Our target is the (S)-ureidoglycine aminohydrolase cupin domain-containing protein from Pseudomonadota: MLPALLNQTAPELQPWGTPEDIGAETLEGPIAVAGLLVLGTPETAISAGYYSATRGRYRVVYPFHEHATVLEGRVTITATATGRSVTYGPGDSWVITRGEELIWSIETDIVRKFYFATTGDL

We start from this nanobody, numbered sequentially along its chain: QVQLVESGGGLVQPGGSLRLSCVASGFTIRYYVMNWFRQAPGKEREFVAGVRHDGSTTYYADSVKGRFTVSRDDAKNTVYLQMNSLKPEDTGVYYCKRYYLGGPEGLWGQGTQVTVSS

In silico complex, binder last:
Amino acid sequence: MLPALLNQTAPELQPWGTPEDIGAETLEGPIAVAGLLVLGTPETAISAGYYSATRGRYRVVYPFHEHATVLEGRVTITATATGRSVTYGPGDSWVITRGEELIWSIETDIVRKFYFATTGDL
Amino acid sequence: QVQLVESGGGLVQPGGSLRLSCVASGFTIRYYVMNWFRQAPGKEREFVAGVRHDGSTTYYADSVKGRFTVSRDDAKNTVYLQMNSLKPEDTGVYYCKRYYLGGPEGLWGQGTQVTVSS
């Protein structure tokens, strides 16, 4: 059991650099990203962890299916294919599927999420 | 297992051409940014070329613009680097890299040696 509780002290996240360092594209920055895997590795089909990004905007294409819950801050995620835009705050969740292209607009100094991801077929 | 395997390196004279291949297994490259890097002896690994997941945009280091072309064939799960007008300064080990949205390390191939000399 790997809990992620709202309003709990988050684990220390590791600096991951910029959106470009994880395969995304900064649109308005600078943006610092950080994370911590608590299940799996980059080579496993299933993974879970924490992720944070600082204020700004970036474009990303998801190479995996993801369920995530926002723990802190606020992000607006826009699907580029449809223009649909949803704003997420603490306790809100999404499912993003592999191949979706999205714009993340981080509206607070930082946004932090807990996520579960799979590279497998649905 | 997830891996990248580069091939097509070799010894070539200045002005010659080579075509490198990077074949992926255990995952599909379709959803990933794929880049080429190179490393000369005693130097740090440097960016050479990259291609977006949909092939819409390619990027090149200034030192290779107009001479190198990166491409992808998602059906063959392969990224290519066409290298023309090769110079001795292009000598090095060429690596392909898959970026991973869940961390900065990414996945690297083992590399293929390119040697440009008379």

Every structure and binding effect you'll meet here is computed, not measured.

Our first mutant makes two edits in the binder's CDR3 loop, Y99F and P104S. Y99 lies against the target's D21, I22 and G23, and P104 against its W16. For predicted binding, the pair is very harmful. No reliable pose emerges, so we can't tell whether the lost hydroxyl or the lost proline ring matters more.

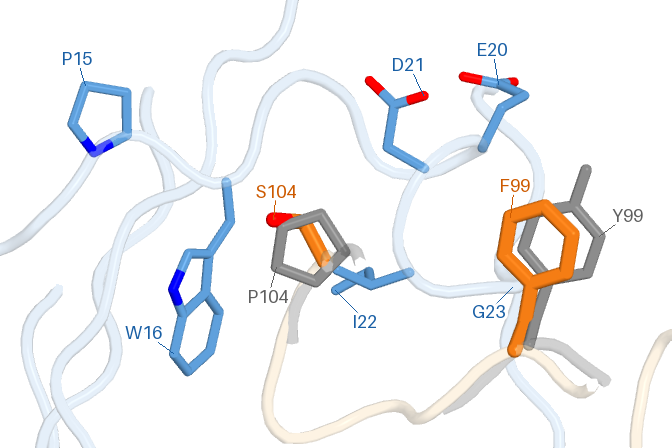
Y99F and P104S near target W16, D21, I22 and G23, with old side chains gray, new ones orange and target residues blue. Each close-up shows one of several predicted models, with close polar atoms joined by dashes; the text counts only contacts that most of the models share.

Next come Y32H in CDR1, where the tyrosine touches target P63, and P104Y, at the W16 contact. Predicted affinity comes out far behind the starting design, again without a trustworthy pose. Both mutants replace P104, which hints that proline suits this spot, though neither isolates it.

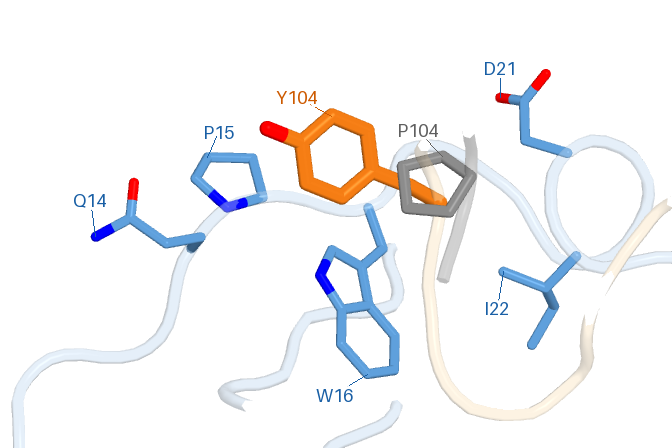
P104Y beside target W16, D21 and I22.

Now take Y99P with Y100S. Y99 meets the target's D21 to G23, while Y100 rests on its P42 and F64 and hydrogen-bonds to its S47. In the model, the pair appears to improve binding, and we keep both edits. P99 still touches G23, S100 only grazes the target, and the binder's R98 gains a salt bridge to target E43. Perhaps smaller side chains and a stiffer backbone let the loop settle better.

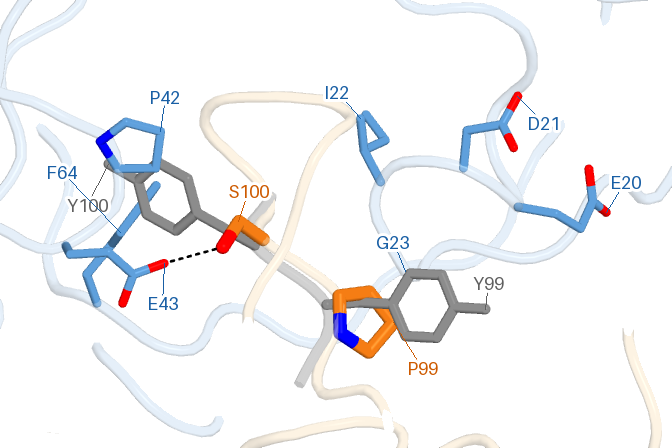
Y99P and Y100S near target I22, G23, P42, E43 and F64.

To that we add R30K, at a CDR1 position with no lasting contact, and G102R, at a CDR3 glycine that skims target W16, L37, P42 and Y115. Predicted binding improves, making this the best design so far. R102 hydrogen-bonds to the target's S47 and the backbone of its P42 and T44, and leans on P42, S47 and F64. The binder's R52 also settles against target R59. K30 stays free, so the likelier contributor is the new arginine, with its long reach and hydrogen-bond donors.

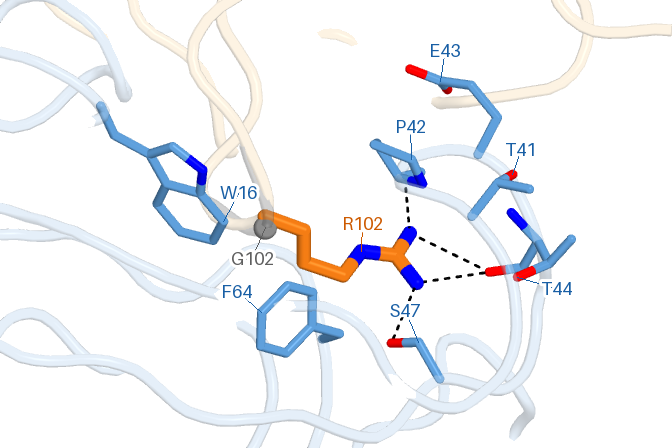
G102R among target P42, T44, S47 and F64.

What about Y31G with H53L? In CDR1, Y31 covers target P63, R98 and G99, and in CDR2, H53 touches target V61. The edits are harmful to modelled binding. L53 keeps the V61 contact, but G31 makes no steady contact and Y32 leaves P63. A flexible glycine may loosen CDR1, though the leucine could share the blame.

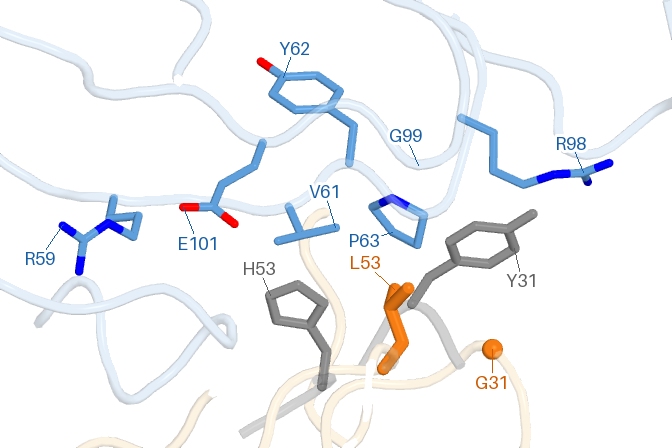
Y31G and H53L near target V61, P63, R98 and G99.

Y31R changes that same tyrosine, and its partner R52N replaces a CDR2 arginine that forms a salt bridge with target E25 and lies along target R59. Against the best design so far, computed affinity falls far behind. R31 sits near the target's R98, N52 hardly reaches the surface, and the pose shifts, with R102 losing its backbone bonds to P42 and T44. Charge repulsion and the missing salt bridge are both plausible causes.

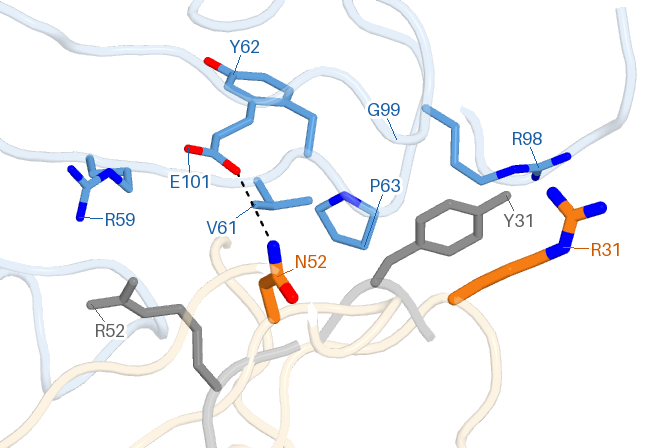
Y31R and R52N near target R59, V61, R98 and E101.

Consider Y32E with L101F. Y32 touches target P63, and L101, in CDR3, nestles among target I22, V60, Y62, P63 and F64. The pair appears to impair predicted binding severely. E32 finds no stable partner, F101 trades Y62 for G23, and Y31 loses its contacts. The ring may fit this hydrophobic patch poorly, and a carboxylate has little to gain beside a proline.

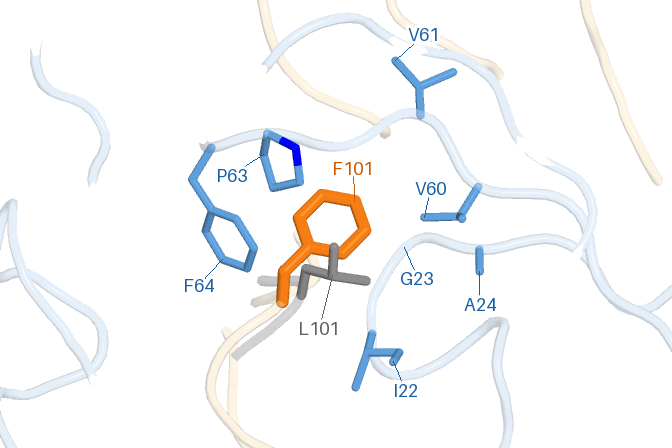
L101F among target I22, G23, V60, P63 and F64.

Then we have Y59W, at a CDR2 tyrosine that brushes target E25, and P99D, at the proline on target G23. Modelled binding suffers greatly. W59 has no steady contact and D99 still touches G23, so the contacts explain little. Aspartate may be unwelcome near the target's acidic E20 and D21.

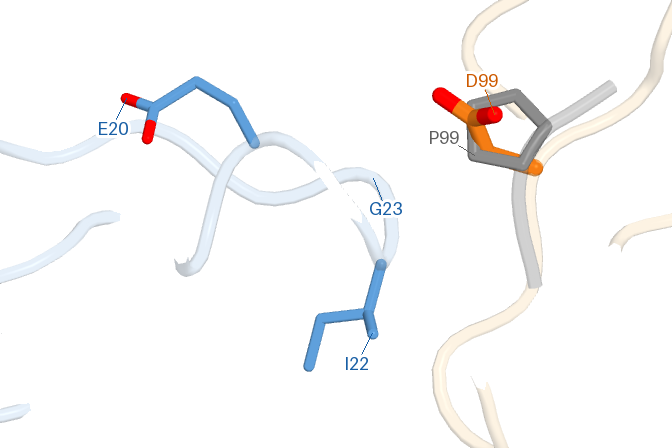
P99D beside target E20, I22 and G23.

Our next mutant combines Y31V, removing the ring over target P63, R98 and G99, with G103T, at a CDR3 glycine lightly touching target W16, D21 and I22. For predicted binding, this is very damaging. The model can't place the binder with confidence. The loop may need glycine's backbone freedom, but that is a guess.

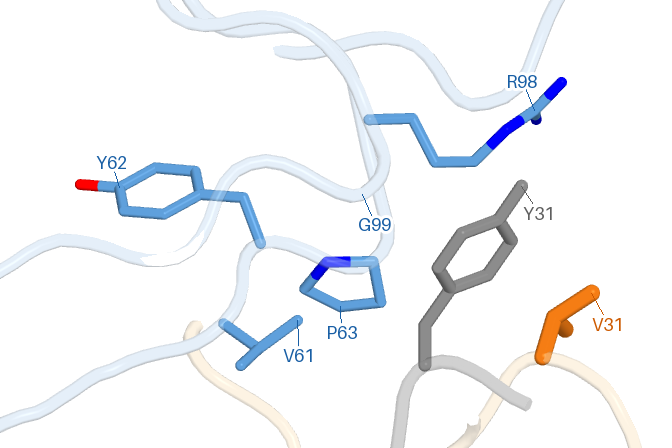
Y31V near target P63, R98 and G99.

Turn to R98M and G106L, both in CDR3. The binder's R98 forms the salt bridge to target E43, which G106 just brushes. Expected affinity comes out far behind the best design so far. There is no dependable pose, but methionine cannot keep a salt bridge, and leucine might crowd the loop.

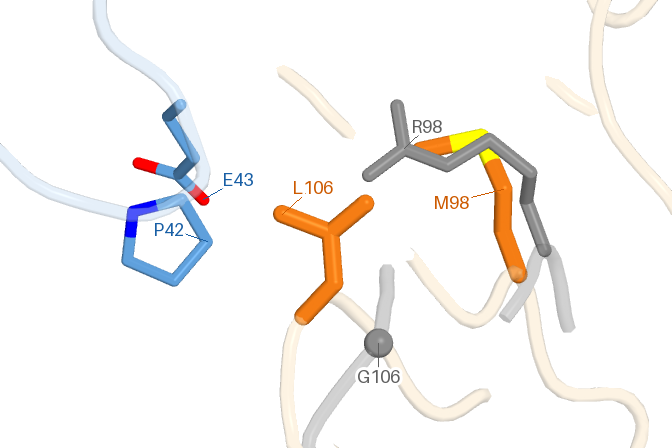
R98M and G106L beside target P42 and E43.

Here are two tyrosines, H53Y and R102Y. H53 touches target V61, and R102 holds the target's P42, T44, S47 and F64. Together they appear to weaken computed binding sharply. Yet Y53 adds a hydrogen bond to target E101, and Y102 lies among aromatic residues, bonding to target Y62, E66 and K113. These new contacts don't explain the drop, though they may be a poor exchange for arginine's hold on the backbone.

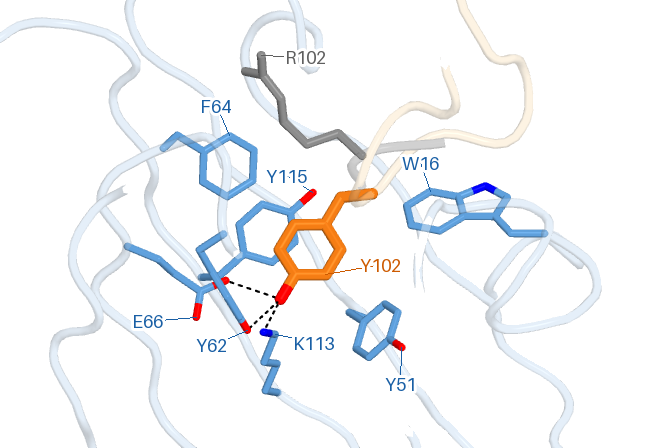
R102Y among target W16, Y62, F64, E66, K113 and Y115.

Y31F and S100G each remove a hydroxyl, one from the ring on target P63, R98 and G99, the other from a serine grazing target I22 and P42. Predicted binding suffers badly. F31 keeps the same partners and G100 remains at the margin, but L101 loses target V60 and Y62. Possibly a glycine next door unsettles that leucine.

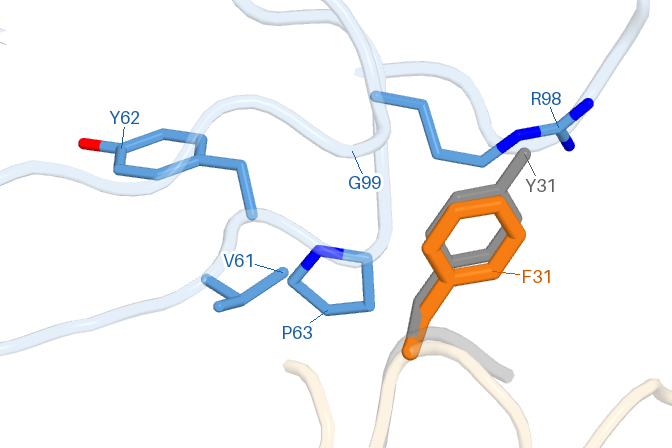
Y31F against target P63, R98 and G99.

Now pair Y31I, at the same P63 contact, with L101M, in the hydrophobic patch around target I22 and F64. The effect on modelled binding is very harmful. I31 has no lasting contact, M101 lets go of I22, and R102 no longer rests against target S47. The patch may prefer leucine's branched shape to a flexible chain.

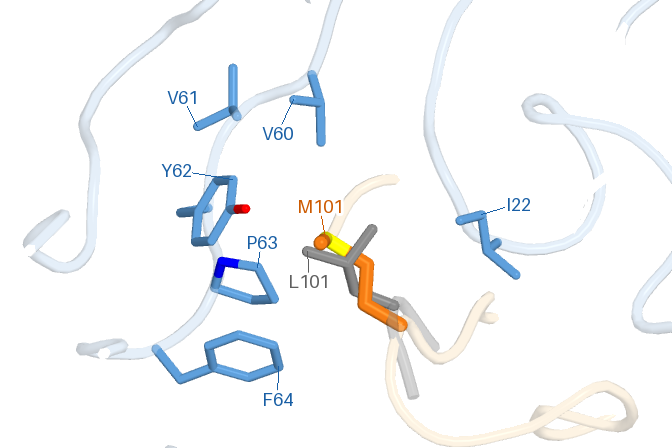
L101M among target I22, V60, Y62, P63 and F64.

With S100L and R102E, we change the serine skimming target I22 and P42 and the arginine bonded to target P42, T44 and S47. Predicted affinity trails far behind the best design so far, and no convincing pose appears. Glutamate's carboxylate cannot donate hydrogen bonds to backbone carbonyls, which is probably part of the reason.

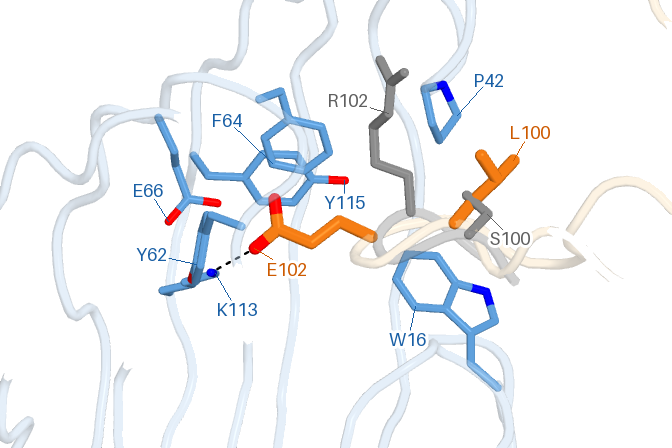
S100L and R102E near target P42, F64, E66 and K113.

L101G and R102F replace two neighbors that both touch target F64, the leucine in the hydrophobic patch and the arginine bonded to the P42 loop. In the model, they appear to impair binding greatly. The pose is uncertain, but glycine has no side chain to bury, and phenylalanine's ring can't supply arginine's hydrogen bonds.

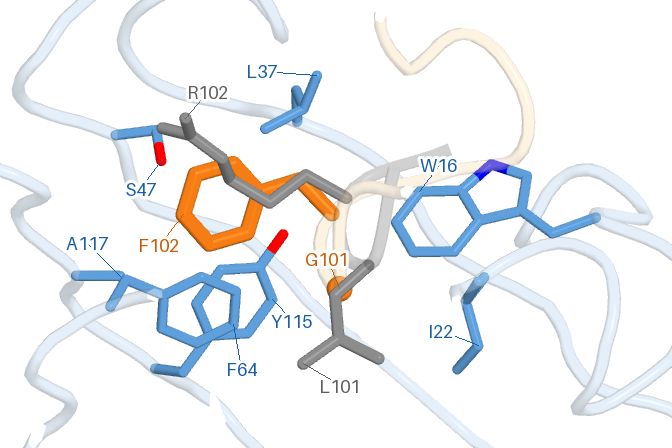
L101G and R102F near target W16, I22, S47 and F64.

Let's try Y31Q with H53P, where the tyrosine covers target P63, R98 and G99 and the histidine touches target V61. Predicted binding improves, and both edits carry forward. Q31 only brushes target R98 and Y32 leaves P63, while P53 keeps V61. Elsewhere, the binder's framework F47 meets target E20, and its Y59 rests on target A24 and bonds to the backbone of G23. So the CDR1 contacts are dispensable in this setting. Proline may shape CDR2 favorably, but we can't divide the credit.

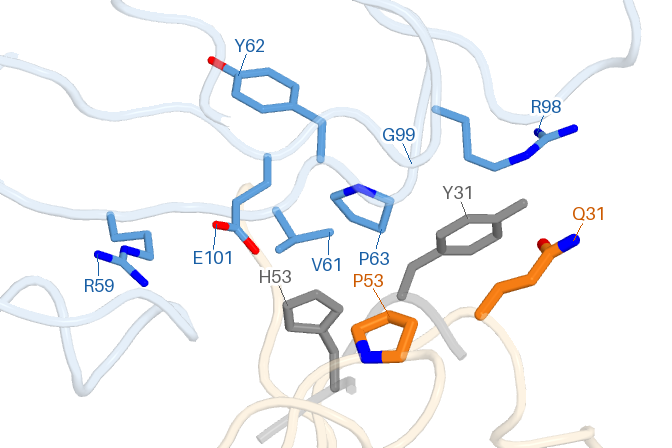
Y31Q and H53P near target V61, P63 and R98.

From there we make V33I, at a CDR1 valine grazing target G23 and V61, and S100K, at the serine near target I22 and P42. For computed binding, the pair is very harmful. With no reliable pose, we can only suspect that these positions lack room for the larger side chains.

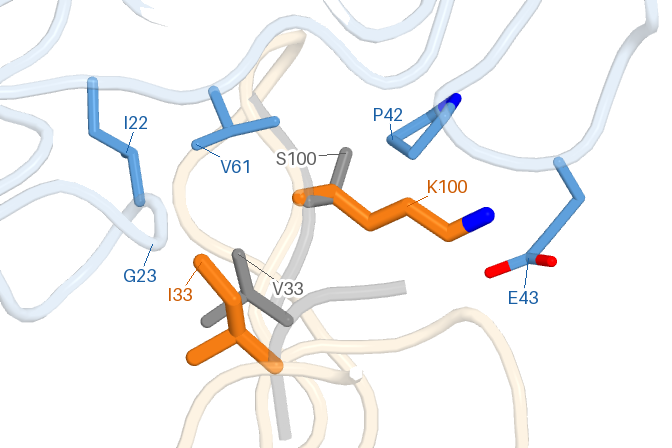
V33I and S100K near target I22, G23, P42 and V61.

Now take Y59F and L101I. The binder's Y59 bonds to the target's G23 backbone and lies on its A24 and E25, while L101 fills the hydrophobic patch. Predicted affinity comes out far behind the best design so far. F59 keeps its packing but loses the hydrogen bond, and I101 retains only target P63 and F64. Either the missing hydroxyl or the relocated branch could be responsible.

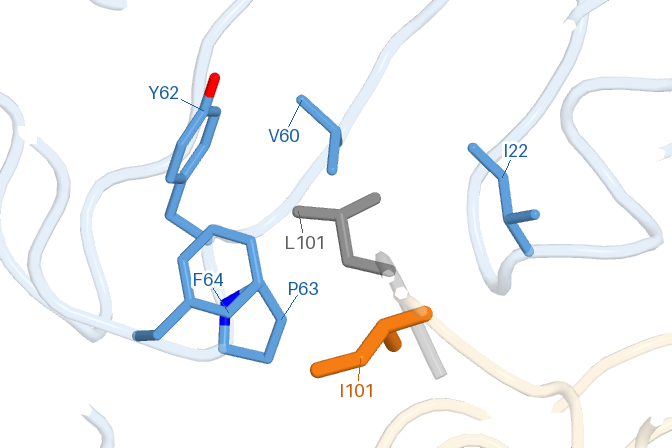
L101I among target I22, V60, Y62, P63 and F64.

The best design overall carries R30K, Y31Q, H53P, Y99P, Y100S and G102R. It is predicted to bind far better than the start, with a confidently modelled interface.

Here is its sequence: QVQLVESGGGLVQPGGSLRLSCVASGFTIKQYVMNWFRQAPGKEREFVAGVRPDGSTTYYADSVKGRFTVSRDDAKNTVYLQMNSLKPEDTGVYYCKRPSLRGPEGLWGQGTQVTVSS

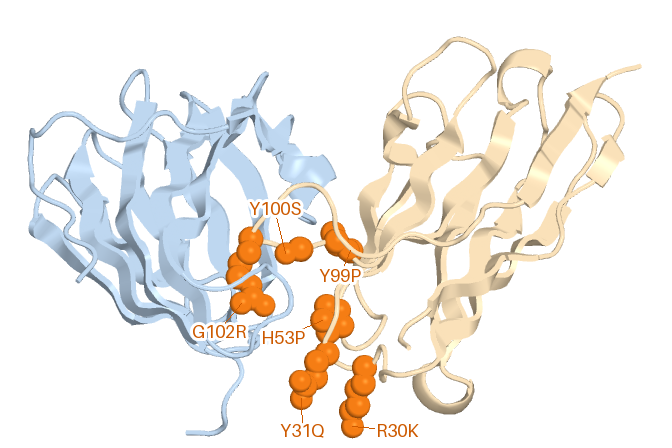
The whole final complex, with the target pale blue, the binder pale orange and side chains changed from the start as orange spheres.

So what does this target want? The edits came in pairs, so claims about single positions are inferences. In CDR3, the predictions favor leucine at 101, fitted among target I22, V60, Y62, P63 and F64, and arginine at 102, bonding to target S47 and the backbone of T41, P42 and T44. Around these, they favor a small serine at 100 and prolines at 99 and 104, the first against target I22 and G23, the second against W16.

In CDR2, they favor R52 for its salt bridge to target E25, a compact proline at 53 on target V61, and Y59 with its hydrogen bond to target G23. The binder's F47 and K97 add contacts to target E20 and D21, while position 31 needs no aromatic ring.

The predictions argue against reshaping L101, putting aromatic or acidic residues at 102, or giving up the binder's R52 or R98. They also disfavor adding like charges near the target's R98 or its acidic E20 and D21, and enlarging the small residues at binder positions 33, 100, 103 and 106.